# Nanobody variants against an Enterobacterales nucleoside transporter

The target is a nucleoside transporter from Enterobacterales.

Target sequence: MTSGPAYYNLSAGTFRNTGSSEMKDGIYRVVFESSLPSFGEGIVVISDGKVHGGDIGFVCRGRLARPVMELSISQYDNELPSVLGMEGNYDLVLKYEKTDDDEYYFTGHVKGDESRVITANAVFITGLLPS

Starting nanobody, numbered sequentially along the chain: EVQLVESGGGLVQPGGSLTLSCAASGFRVRFYRMAWYRQAPGKKRELVAAILNVGATTYMDSVKGRFTISRDNAKNSVYLQMNSLRAEDTAVYYCARISLVRPGRTSWGQGTLVTVSS

Backbone model:
Amino acid sequence: MTSGPAYYNLSAGTFRNTGSSEMKDGIYRVVFESSLPSFGEGIVVISDGKVHGGDIGFVCRGRLARPVMELSISQYDNELPSVLGMEGNYDLVLKYEKTDDDEYYFTGHVKGDESRVITANAVFITGLLPS
Amino acid sequence: EVQLVESGGGLVQPGGSLTLSCAASGFRVRFYRMAWYRQAPGKKRELVAAILNVGATTYMDSVKGRFTISRDNAKNSVYLQMNSLRAEDTAVYYCARISLVRPGRTSWGQGTLVTVSS
């Protein structure tokens, strides 16, 4: 999953999302942006608080702990550049909030390097097969 | 209901300046890529400037150094400062909310006419 620019968005005291901000189980389309003028996109699956997904060069695995998502990003095709300008594996720390029905907004950064910021938008596509 | 309302267009002489405003309602501009497009008669609508959530901006080549896009999240508004205007900048200018995850769901304002003429 190629990563785009992130914007850390705190709305302390003036923003409160008390409604249905938790991401339901399902398959999501995600578009990432970084501070570079580029973006990436991929598919993620959310199931029981776990996140799995990827794109043409990267896979991601992580966990939701509302309002935070932690992702481990692994490069599986070393010929595809990362939108973040990073090679290999890295971790992301993201905060998320609901922006519309079935849409979510993420902001955050590379773990251990707060100058490498990322933002993303996600939209629910469909539910999971029954167990 | 998503609405975008542009204002600030008008008649200006070459070399002049205008500030376009886009007041948004029904969504928060901070969550989306926002852009200005323009369309001159008989031409395709073209991207003029865009601003990302992190504040990064992009411009078409012919307006770089003359136009500045900005966003005020508290006022839920987007602006286009246009300086050193030229006759070829004459167009209807549209504010757009761009959905990267739903590209067919771009939202448009009604447009505001900018005429650059002596």

Every structure here, and every gain, loss or tie in binding, is computed rather than measured.

## The CDR1 and CDR3 loops

Q: How does the binder mutation R28L affect the bound state?

A: Its predicted stability is about the same, so the starting design remains the reference, the best design so far. Neither arginine nor leucine at this CDR1 position makes steady contact with the target. Elsewhere, binder Arg102 loses its contact with target Val123 at no evident cost.

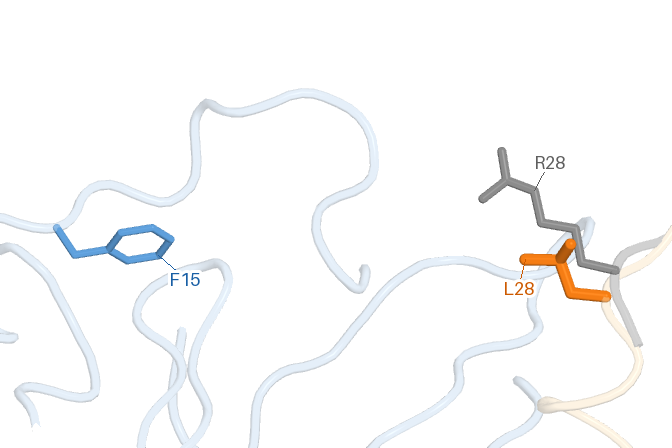
R28L is shown with target Phe15, with the old side chain in gray, the new one in orange and the target in blue. Dashes in these pictures mark polar contacts in a single prediction; the description keeps to bonds found in a majority of the models.

Q: Does binding drop with L100N?

A: No, it is predicted to hold steady, and Leu100 stays. This CDR3 leucine rests against target Val31 and Glu33, and its backbone hydrogen-bonds to target Arg29. Asparagine keeps the Arg29 and Val31 contacts and hydrogen-bonds to target Glu33 and Asn121, which may compensate for the lost nonpolar surface.

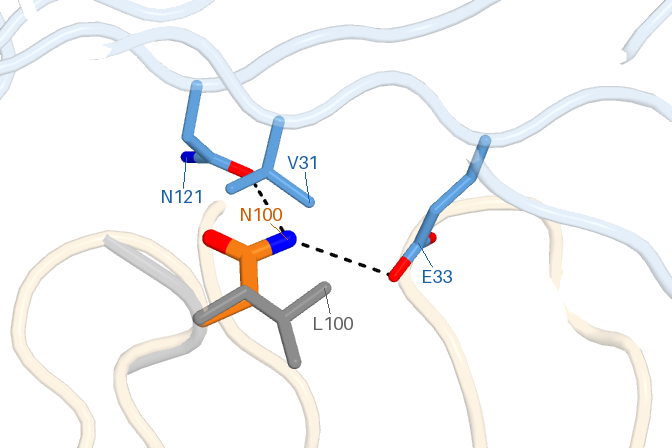
L100N is shown with target Val31, Glu33 and Asn121.

## The CDR2 loop

Q: True or false: L52N boosts affinity for the target.

A: True, predicted affinity rises, and this candidate becomes the reference. Binder Leu52 simply lies against target Glu33. Asn52 keeps that contact and hydrogen-bonds to the backbone of target Ser34 and Leu36, while binder Val54 gains contacts with target Ser34, Ser35 and Val117. The amide probably suits this loop because it can pair with exposed backbone groups, which leucine cannot do.

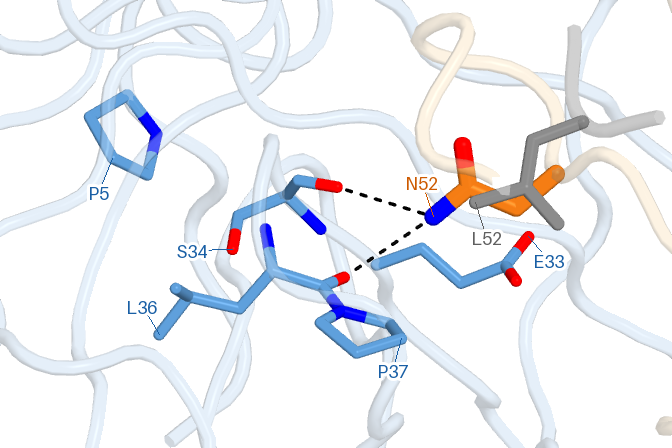
L52N is shown with target Pro5, Glu33, Ser34, Leu36 and Pro37.

Q: In which direction does N53T push binding?

A: Upward, by prediction, and Thr53 joins Asn52 in the reference. Both side chains touch target Tyr105 and Thr119. Threonine gives up asparagine's hydrogen bond to target Asn121 but bonds to target Glu33 and Thr119, and adds a backbone bond to Glu33. Its compact shape may let the loop sit more snugly against these strands.

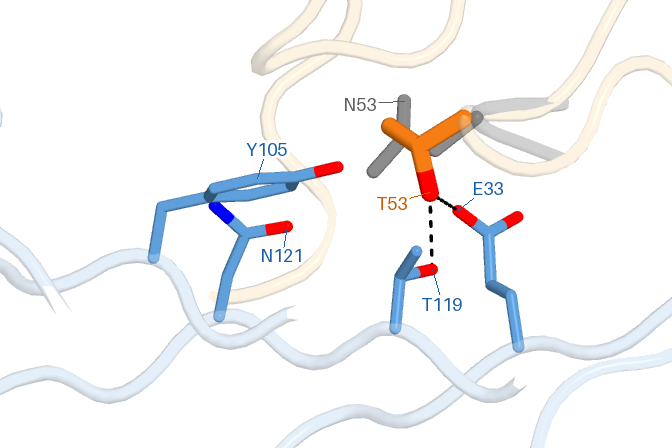
N53T is shown with target Glu33, Tyr105, Thr119 and Asn121.

Q: What is the verdict on T53V?

A: Strongly unfavorable: predicted binding is far weaker, and Thr53 stays. Valine has nearly threonine's shape but puts a methyl in place of the hydroxyl that can bond to target Glu33 and Thr119. That methyl may fit poorly among polar neighbors, but this candidate cannot be placed reliably on the target, so its contacts are unknown.

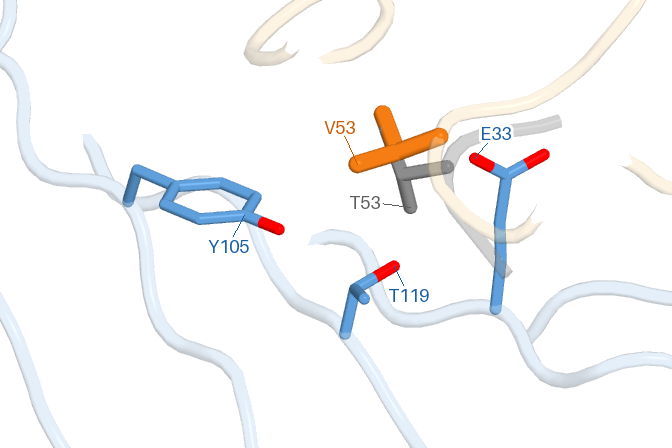
T53V is shown with target Glu33, Tyr105 and Thr119.

## CDR1 and CDR2 along the target's strands

Q: Where does F31L stand relative to the reference?

A: Far behind in predicted binding, so it is set aside. Like Phe31, binder Leu31 touches target Glu97, Thr99 and Tyr105, but its backbone bond to target Asn121 is gone. Binder Thr53 also loses its bonds to target Glu33, and a new salt bridge from binder Arg28 to target Glu97 does not compensate. A flat ring here may help seat both loops.

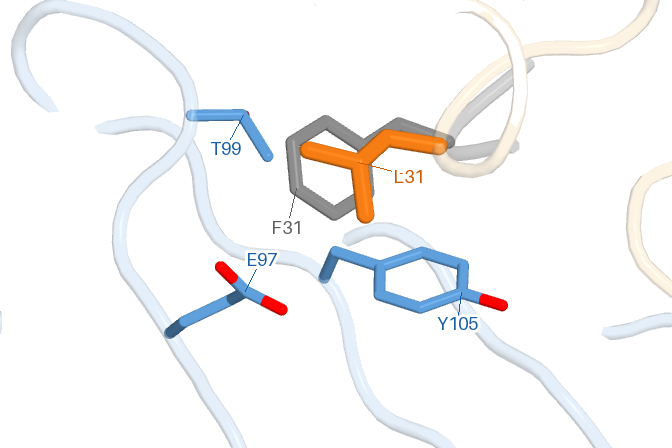
F31L is shown with target Glu97, Thr99 and Tyr105.

Q: What does T53M do to the bound state?

A: The modelled complex is destabilized, and the reference stands. Methionine spreads across target Glu33, Tyr105, Thr119, Ala120 and Asn121. It keeps the backbone bond to Glu33 but loses threonine's side-chain hydrogen bonds. Touching more residues does not help, perhaps because the site favors a short side chain.

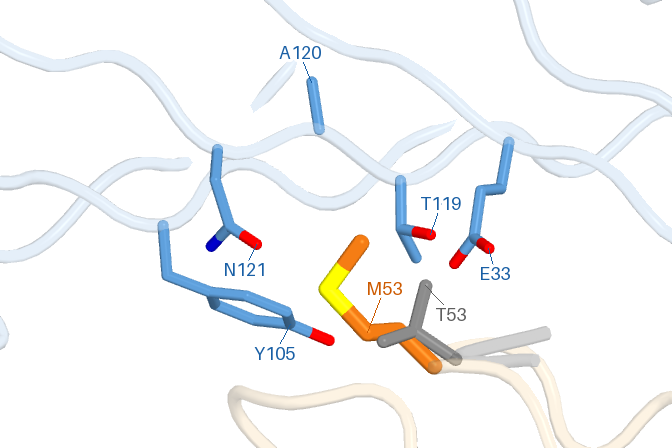
T53M is shown with target Glu33, Tyr105, Thr119, Ala120 and Asn121.

Q: Consider V54A: does binding fall?

A: No, computed binding is about level, and Val54 is retained. Valine touches target Ser34, Val117 and Thr119, whereas alanine reaches only Ser34. The extra contacts therefore seem to contribute little.

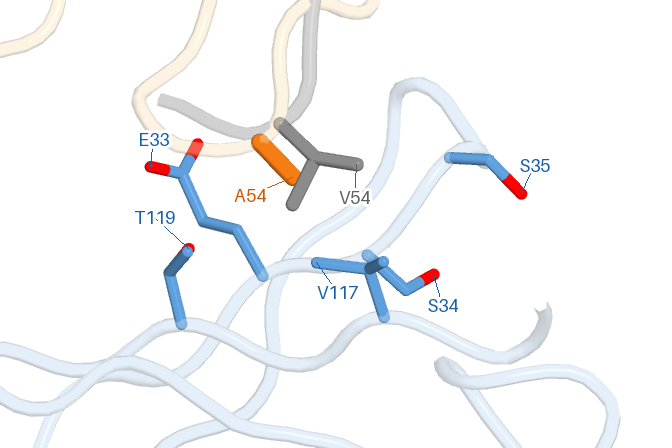
V54A is shown with target Glu33, Ser34, Ser35, Val117 and Thr119.

Q: True or false: R33Y raises the binder's affinity.

A: False; predicted affinity falls sharply, and Arg33 stays. Binder Arg33 forms a salt bridge with target Glu33, which the uncharged tyrosine only grazes. Binder Thr53 also loses its bonds to Glu33 and its close fit against target Thr119. The charge pair probably supports CDR2 as well as anchoring CDR1.

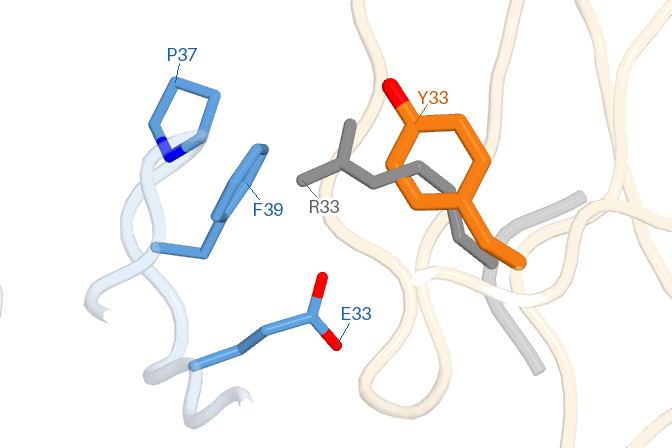
R33Y is shown with target Glu33, Pro37 and Phe39.

## CDR3 beside target Val31

Q: Which way does L100V move binding?

A: Steeply downward in the prediction, so leucine remains. In the current reference, binder Leu100 touches target Val31, Glu33 and Phe39. Valine keeps Val31 and the backbone bond to target Arg29, and picks up target Asn121, but loses Glu33 and Phe39. Its shorter reach and its branching next to the backbone may both fit poorly.

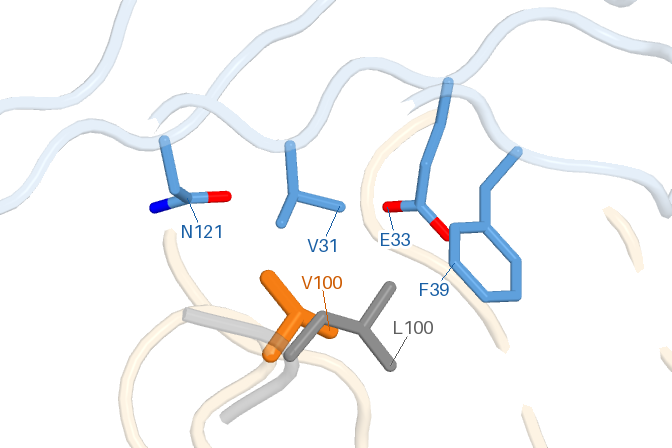
L100V is shown with target Val31, Glu33, Phe39 and Asn121.

Q: What is the binding verdict on L100Q?

A: Unfavorable: binding is expected to weaken, and the reference is unchanged. Glutamine keeps the contacts with target Arg29 and Val31 and hydrogen-bonds to target Glu33, but misses target Phe39. Binder Arg102 loses its bond to the backbone of target Asp101, while binder Val101 gains contact with target Ala122. Asparagine is tolerated in the starting design, so glutamine's extra length is a likelier problem than its polarity.

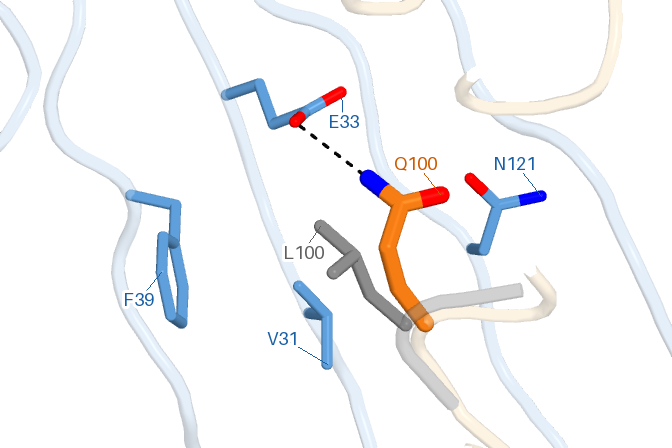
L100Q is shown with target Val31, Glu33, Phe39 and Asn121.

## Around target Tyr105

Q: Where does the F31H candidate rank against the reference?

A: Ahead in predicted binding, and His31 is carried forward with Asn52 and Thr53. Histidine preserves phenylalanine's contacts with target Glu97, Thr99 and Tyr105 and the backbone bond to target Asn121, and adds a hydrogen bond to Glu97. It appears to supply the flat ring that leucine lacks, together with a polar partner for the carboxylate.

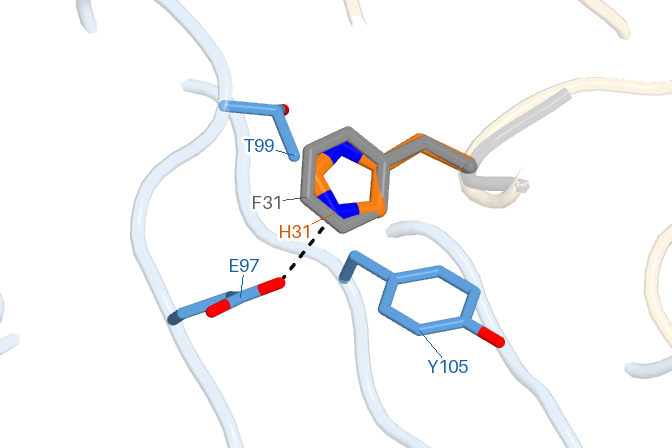
F31H is shown with target Glu97, Thr99 and Tyr105.

Q: How would you describe the effect of T53P on the bound state?

A: Computed stability is essentially unaltered, and Thr53 stays. Proline touches only target Thr119, giving up threonine's hydrogen bonds and its contact with target Tyr105. The contacts do not explain this tie, which cautions against treating those bonds as indispensable.

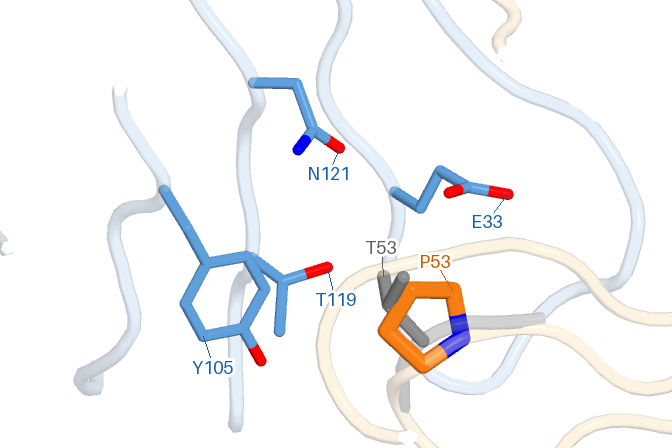
T53P is shown with target Glu33, Tyr105, Thr119 and Asn121.

Q: Does binding drop with T53Q?

A: Yes, it is predicted to drop, so threonine is kept. Glutamine still touches target Tyr105 and Thr119 and hydrogen-bonds to target Glu33 and Asn121, but the backbone bond to Glu33 and the bond to Thr119 disappear. As with methionine, the side chain may be too long.

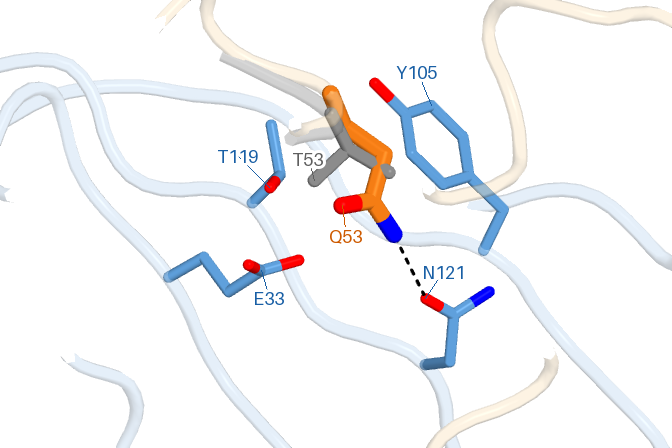
T53Q is shown with target Glu33, Tyr105, Thr119 and Asn121.

## CDR3 near target Phe39

Q: True or false: L100G increases affinity.

A: False; modelled affinity goes down, and Leu100 stays. Glycine makes only a backbone bond to target Arg29, losing leucine's contacts with target Val31, Glu33 and Phe39. Binder Arg33 and Asn52 lose their bonds to the backbone of target Pro37 and Leu36, respectively, although binder Val101 gains contact with target Ala122. The vacated space probably matters, but the contacts leave unclear why valine costs more.

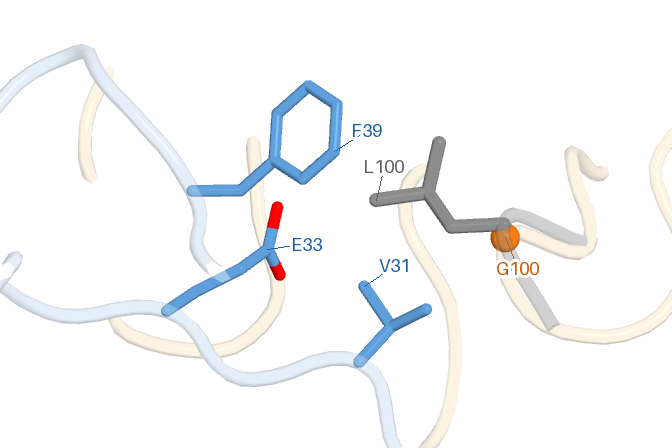
L100G is shown with target Val31, Glu33 and Phe39.

## The whole interface

The best design of the series combines L52N, N53T and F31H. It ranks far above the start in predicted binding, and its interface is modelled with confidence.

Final sequence: EVQLVESGGGLVQPGGSLTLSCAASGFRVRHYRMAWYRQAPGKKRELVAAINTVGATTYMDSVKGRFTISRDNAKNSVYLQMNSLRAEDTAVYYCARISLVRPGRTSWGQGTLVTVSS

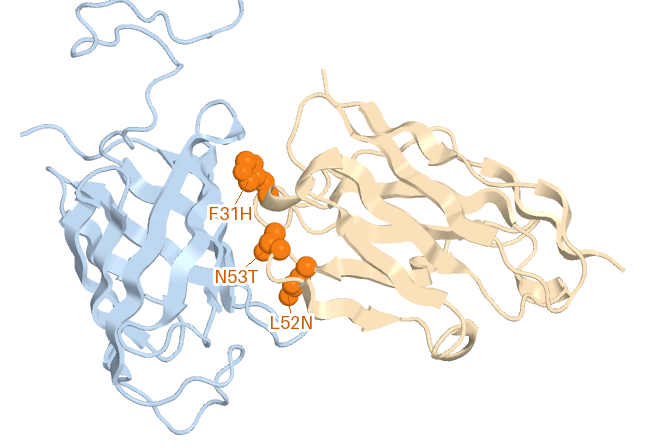
The final complex is shown with the target in pale blue, the binder in pale orange and the side chains changed by F31H, L52N and N53T as orange spheres.

The predictions favor a binder that surrounds target Glu33 with suitable partners. Binder Arg33 supplies the opposite charge, Asn52 offers an amide to the neighboring loop's backbone, and Thr53 provides a compact polar side chain, though proline does about as well there. At binder position 31, they favor a flat ring, preferably one that can hydrogen-bond to target Glu97.

In CDR3, leucine suits position 100, and the similarly shaped asparagine matches it in the starting design. Binder Arg30 and Arg102 form salt bridges with target Glu97 and Glu103, respectively, and binder Val101 lies against target Val31 and Val123, but no candidate tests their importance. Binder positions 28 and 54 tolerate the mutations tried.

The predictions argue against leucine at binder position 31, tyrosine in place of the charge at 33, valine or long side chains at 53, and valine, glutamine or glycine at 100.